# Reshaping a nanobody against the UPF0235 protein EDD80_10818

The target is EDD80_10818, a small bacterial protein of the UPF0235 family. The nanobody's site on it combines largely hydrophobic helical surfaces with a bit of strand and loops bearing acidic side chains.

Target sequence: MIQPHAEGVILFLHIQPGASTTEVAGLYGDSLKIRVHAPPVDGKANKALLDFLTKLFDVPRSRVQLLKGETGRKKSVLIRGISLPAAKAVLPEK

Starting nanobody: QVQLVESGGGLVQPGGSLRLSCAASRSSISGYPAGWYRQAPGKERESVASHSSSGYTFYADSVKGRFTISRDNAKNTVYLQMNSLKPEDTAVYYCTTIRKTDEERSWGQGTQVTVSS

A model of the two together, with the target as the first chain:
Amino acid sequence: MIQPHAEGVILFLHIQPGASTTEVAGLYGDSLKIRVHAPPVDGKANKALLDFLTKLFDVPRSRVQLLKGETGRKKSVLIRGISLPAAKAVLPEK
Amino acid sequence: QVQLVESGGGLVQPGGSLRLSCAASRSSISGYPAGWYRQAPGKERESVASHSSSGYTFYADSVKGRFTISRDNAKNTVYLQMNSLKPEDTAVYYCTTIRKTDEERSWGQGTQVTVSS
């Protein structure tokens, strides 16, 4: 779900587009499941996802970067300027 | 740095309710996640509820629908409303927070909750 990075953390996500609201939907295997309120056009869903993550982690948009999964439902995102323990504290725990 | 003090614990019968408070001082918690953990005798400390600075809440499955976390940033305080209490909720309840660059959580001293007939 989450790994350390030199500048912060990397999230591993499973995205469900076309939802009525954008929200954390729990855990899905080793990934964080996120419902995204956006049409199933990857560019729009990606923007909605990154905007949501800036609010969830309370970090500037410039600290949130899509690393992998430009298309498709499996994505990885870098969040800069946050420690691994602090990032885990924002997420649901198992 | 931040100092957390819990209150509101006590002895209650099954089915009863308690409201825990966590007063923070020396630093604001409004920009950081805050939450409640508990530890029963002989068990590991476990997450009960958490509240992001942006208002997202998460609950352990064992307390969903019965417990509600909230915060009042003006009072620098986090709350846990516990309803429909069960004997298995008996534990010391700890308030916790973590700043973005902290490598460890900050913890309160804990407040005892005992649910017994």

Every structure and binding outcome here comes from computational prediction rather than measurement. Residues are numbered sequentially along each chain, not by an antibody scheme, and all replacements are in the nanobody.

## Y32H/F58L

Y32 in CDR1 has no steady contact, while F58 in CDR2 rests on target V24, L91 and P92. Predicted binding improves, making this mutant the current lead.

H32 also lacks a steady partner, and L58 meets target V24, V90 and L91. Leucine may fit this hydrophobic patch better, although the pair alone cannot assign credit.

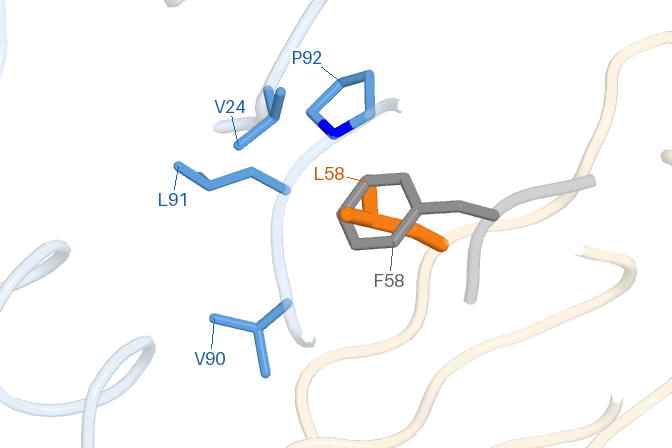
F58L beside target V24, V90, L91 and P92, with the old side chain gray, the new one orange and target residues blue. Each close-up shows one of several predicted models, with close polar atoms joined by dashes; the text counts only contacts that most of the models share.

## L58F

Phenylalanine returns in place of the leucine touching target V24, V90 and L91. Predicted affinity is severely compromised.

No reliable binding arrangement emerges. With H32 present, the smaller, branched leucine appears important, and it stays.

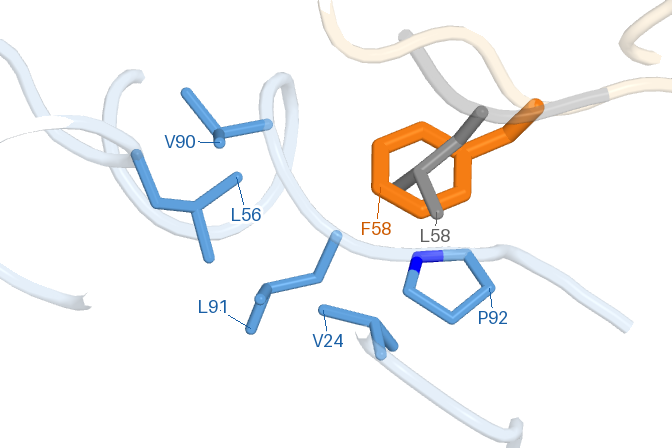
L58F with target V24, L56, V90, L91 and P92.

## S53R

S53 in CDR2 hydrogen-bonds to target D58. With arginine there, the nanobody is expected to bind far more loosely than the current lead.

The complex becomes uncertain. Arginine could in principle pair with aspartate, but its long, charged side chain may not fit this spot.

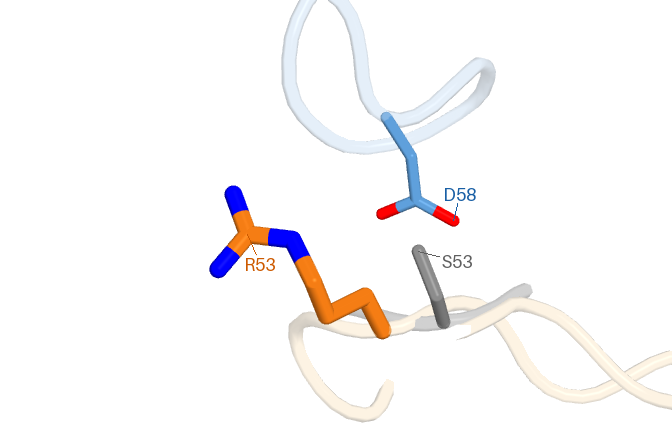
S53R beside target D58.

## Y56D/L58F

Y56 in CDR2 lies against target V24, F52 and L56 and hydrogen-bonds to that valine's backbone. The nanobody's L58 touches target V24, V90 and L91. The predicted effect of replacing both is strongly negative.

The nanobody has no convincing placement. Aspartate probably suits the hydrophobic surface poorly, but L58F is already damaging alone.

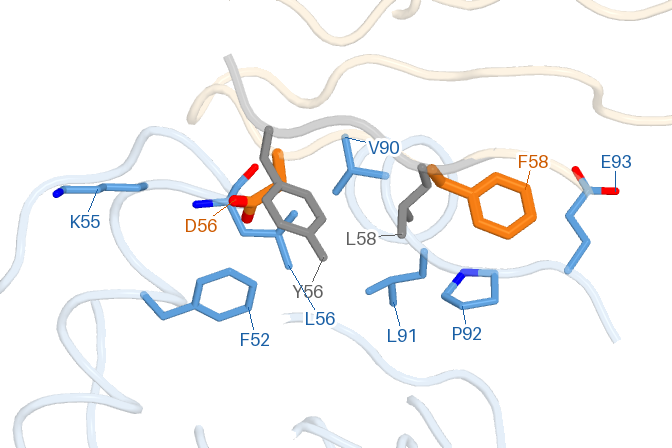
Y56D/L58F laid onto the earlier design's pose, with target F52, K55, L56, V90, L91, P92 and E93.

## S53R/R105W

S53 bonds to target D58, and R105 in CDR3 leans on target A89. Replacing both sharply reduces modelled binding.

No dependable complex results. Since S53R does that by itself, the tryptophan's effect is unknown.

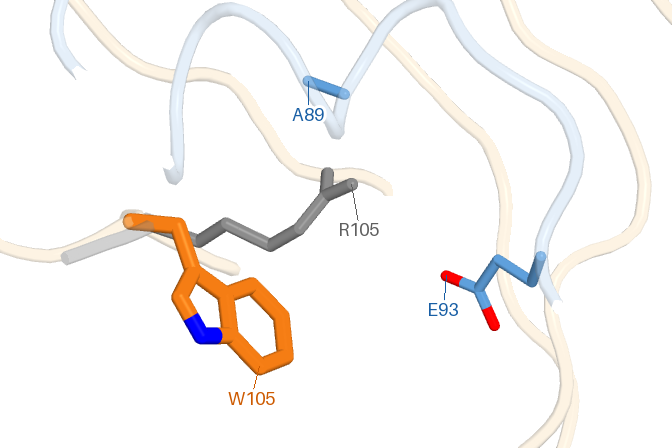
R105W laid onto the earlier design's pose, with target A89 and E93.

## P33I

P33 in CDR1 sits against target A89 and V90. Isoleucine yields a nanobody predicted to grip more firmly, and it becomes the current lead.

I33 keeps those contacts and adds target A86. Its longer reach probably covers more of the helix's nonpolar face.

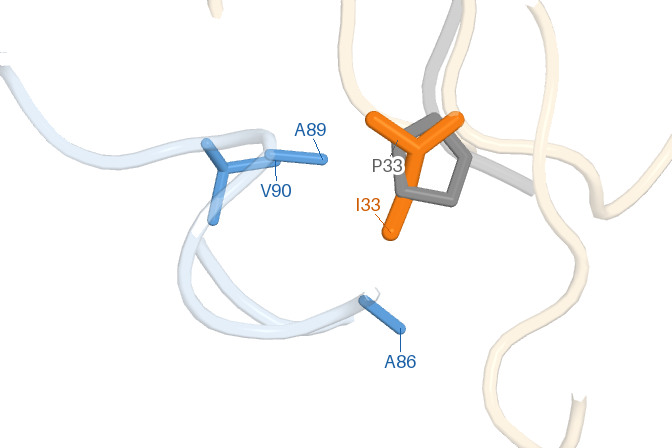
P33I with target A86, A89 and V90.

## S54R/E103M

S54 in CDR2 touches target K55 and D58, hydrogen-bonding to the lysine's backbone. E103 in CDR3 only grazes target S83 and P85. Predicted binding deteriorates greatly.

The binding geometry is unresolved. Crowding at the closely engaged serine position is plausible, but neither replacement is isolated.

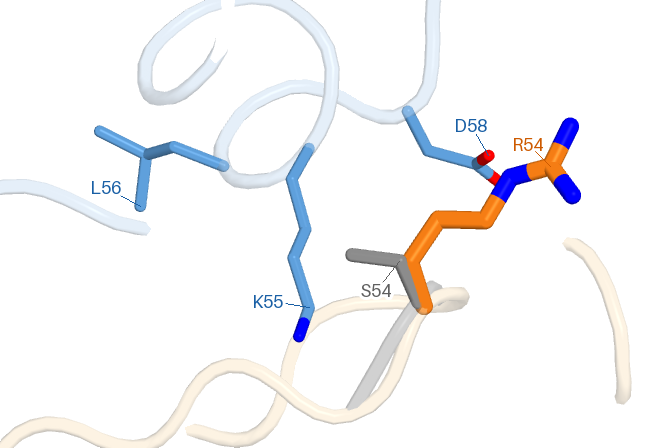
S54R laid onto the earlier design's pose, with target K55, L56 and D58.

## S53T/Y56E

This mutant replaces the serine bonded to target D58 and the tyrosine covering target V24, F52 and L56. Computed affinity is badly compromised.

No trustworthy arrangement appears. Putting a charge on a hydrophobic patch seems the likelier cause, though threonine may contribute.

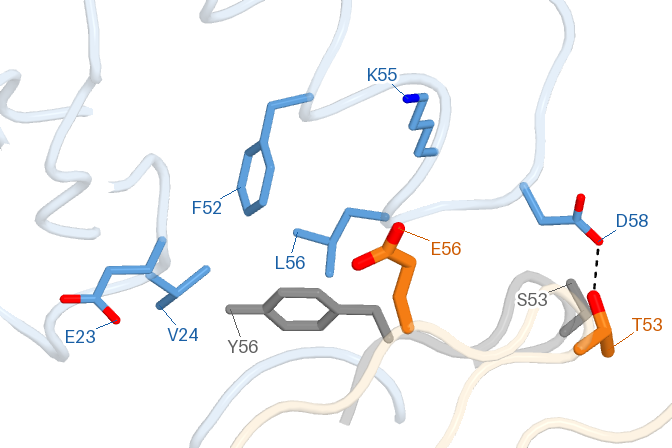
S53T/Y56E with target E23, V24, F52, K55, L56 and D58.

## Y56W/R99K

The same tyrosine changes alongside R99, a CDR3 residue that brushes target A86. Binding is expected to be looser than the current lead's.

W56 touches target F52, K55 and L56 but loses both the contact and the hydrogen bond with target V24. That loss probably matters more, as the nanobody's K99 remains peripheral.

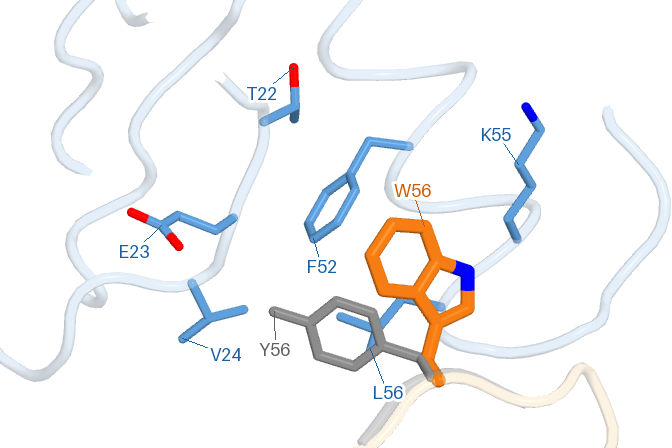
Y56W with target T22, E23, V24, F52, K55 and L56.

## R99Q/D102S

In CDR3, R99 skims target A86, and D102 hydrogen-bonds through its backbone to target S83. The predicted effect is about neutral, so the current lead stays.

Both interactions persist, which makes sense because a backbone bond needs no particular side chain.

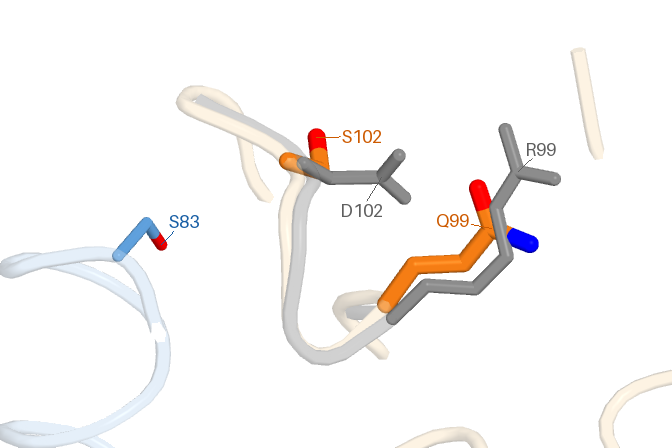
R99Q/D102S with target S83.

## S50R/S54W

In CDR2, S50 and S54 hydrogen-bond to the backbones of target A89 and K55, respectively. Replacing both greatly reduces predicted binding.

R50 instead bonds to target L91's backbone and forms a salt bridge with target E93. W54 keeps its hydrogen bond but trades contact with target D58 for L56. The nanobody's S47 and S53 also lose their packing against target E93 and D58, suggesting that the added bulk disturbs the surrounding fit.

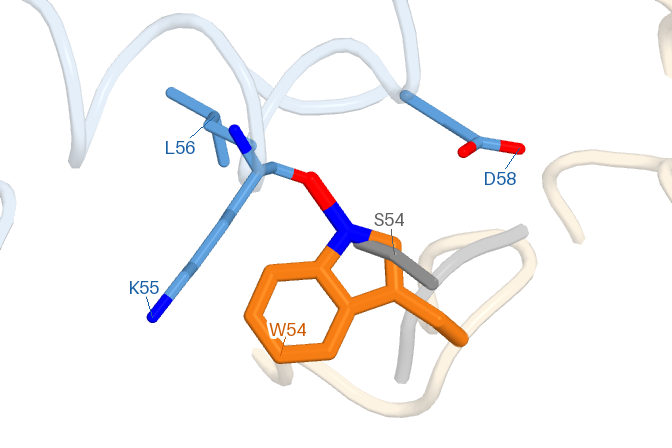
S54W with target K55, L56 and D58.

## S52A

S52 in CDR2 makes only faint contact with target K55, L56 and V90. Alanine leaves modelled binding essentially as it was and is not adopted.

A52 still brushes target L56 and V90, suggesting that the hydroxyl contributes little.

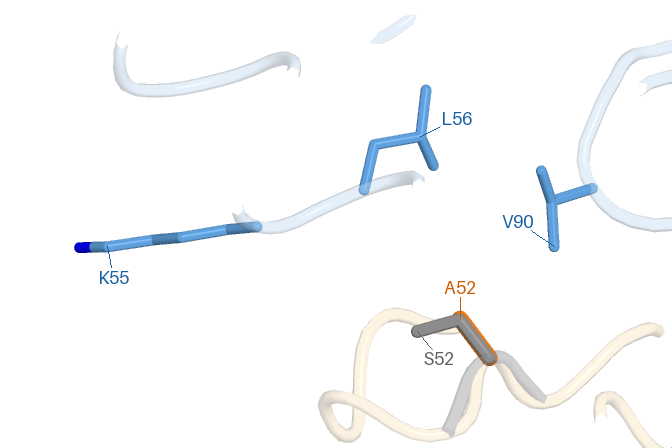
S52A with target K55, L56 and V90.

## S53L/T101S

S53 hydrogen-bonds to target D58, while T101 in CDR3 grazes target G81 and S83. The mutant is predicted to grip about as firmly as the current lead, which stays.

L53 touches target D58 without the hydrogen bond, and the nanobody's S101 remains marginal. That bond seems dispensable, so its loss alone is unlikely to explain S53R.

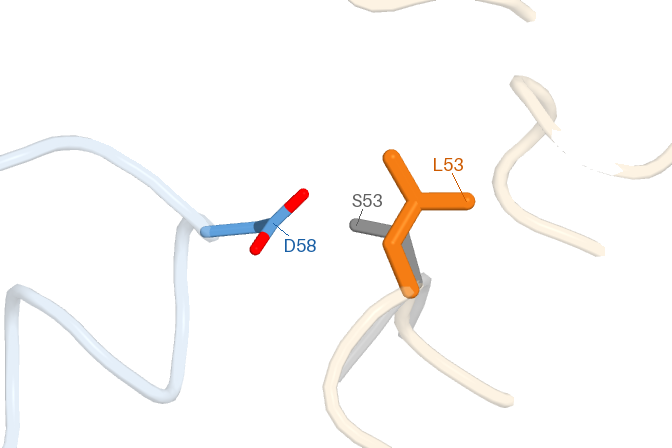
S53L beside target D58.

## I33F/S52G

I33 covers target A86, A89 and V90, while the nanobody's S52 skims target K55, L56 and V90. Predicted binding improves, and both replacements join the current lead.

F33 keeps those contacts and also reaches target F57 and I82, while G52 only grazes target V90. The ring probably helps by spanning more hydrophobic surface, though glycine's share cannot be separated.

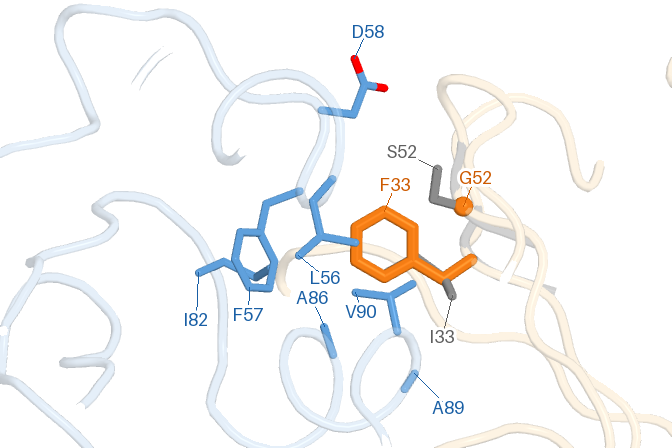
I33F/S52G with target L56, F57, D58, I82, A86, A89 and V90.

## K100N

K100 in CDR3 forms a salt bridge with target D58, hydrogen-bonds to its backbone and to target S83, and touches target I82. Asparagine severely compromises computed affinity.

N100 retains everything but the salt bridge, so that charge pair probably anchors the loop. Elsewhere, the nanobody's F33 loses target A86, and its L58 loses target L91 and P92.

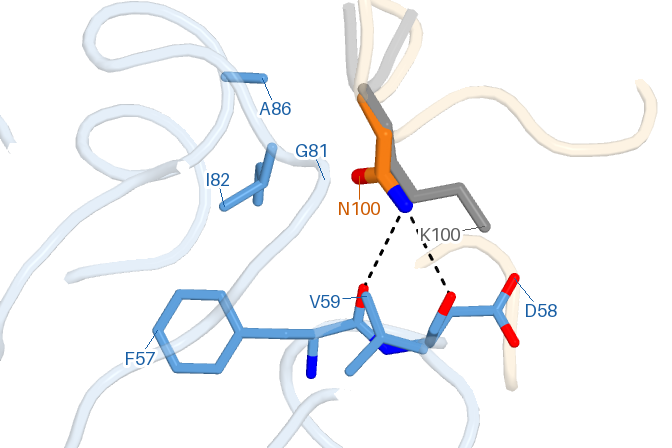
K100N with target F57, D58, V59, G81, I82 and A86.

## F33Y

F33 nestles among target F57, I82, A86, A89 and V90. With tyrosine, binding is expected to be about on par with the current lead, which keeps phenylalanine.

Y33 preserves those contacts and adds a hydrogen bond to target F57's backbone. The bond may merely repay the cost of burying a hydroxyl.

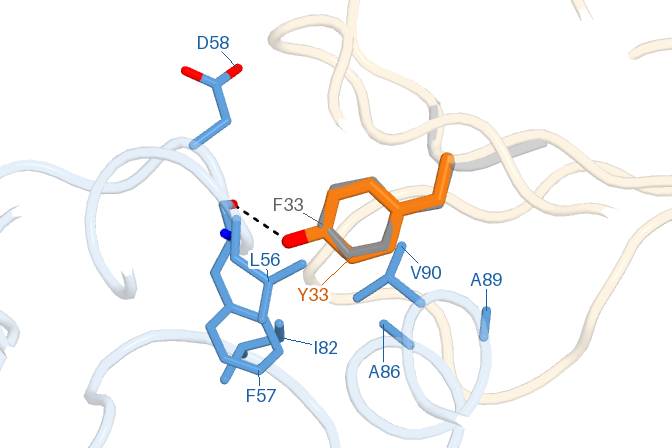
F33Y with target L56, F57, D58, I82, A86, A89 and V90.

## F33N/S54N

Asparagines replace that same phenylalanine and the serine bonded to target K55's backbone. The predicted effect is strongly negative.

The nanobody finds no settled position. Losing the ring's hydrophobic contacts is the likely cause, although S54N may contribute.

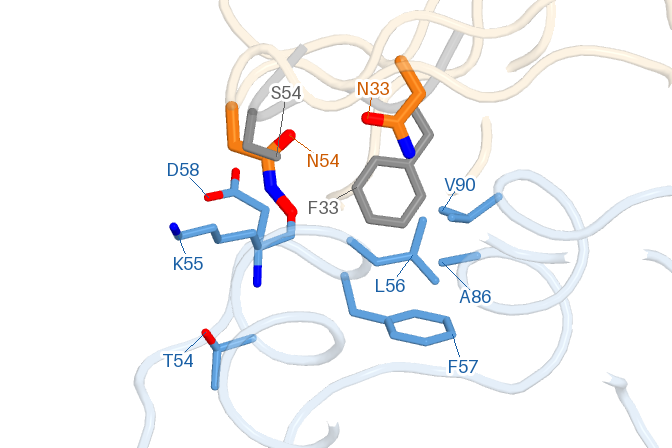
F33N/S54N with target T54, K55, L56, F57, D58, A86 and V90.

## The final nanobody and what the target wants

The best design overall carries Y32H/P33F/S52G/F58L. It is predicted to bind far better than the starting nanobody, with a confidently modelled interface.

Final sequence: QVQLVESGGGLVQPGGSLRLSCAASRSSISGHFAGWYRQAPGKERESVASHGSSGYTLYADSVKGRFTISRDNAKNTVYLQMNSLKPEDTAVYYCTTIRKTDEERSWGQGTQVTVSS

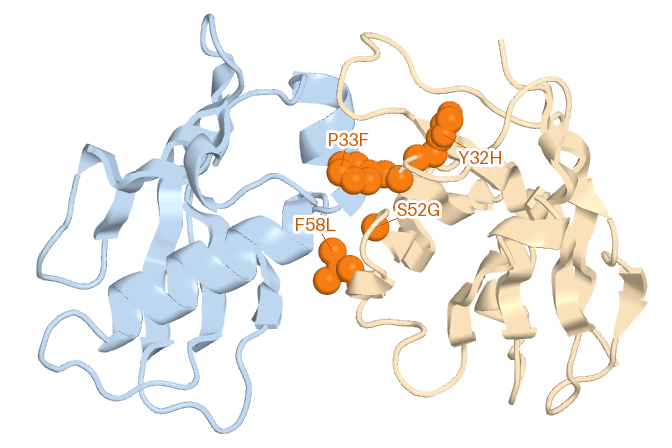
The whole final complex, with the target pale blue, the nanobody pale orange and the side chains that differ from the start as orange spheres.

The predictions favor a hydrophobic center built from three nanobody positions. They prefer phenylalanine or tyrosine at 33 against target F57, I82, A86, A89 and V90, tyrosine at 56 against target V24, F52 and L56, and leucine at 58 against target V24, L91 and P92. Beside it, they favor lysine at 100 to pair with target D58, and small serines at 50 and 54 to bond to the target's backbone.

Nanobody positions 52, 99, 101 and 102 appear to tolerate modest changes, and 53 accepts leucine. The predictions argue most directly against arginine at 53, phenylalanine at 58 and asparagine at 100. Less certainly, since these come from paired replacements, they also disfavor acidic residues or tryptophan at 56, bulky residues at 50 and 54, and a small polar residue at 33.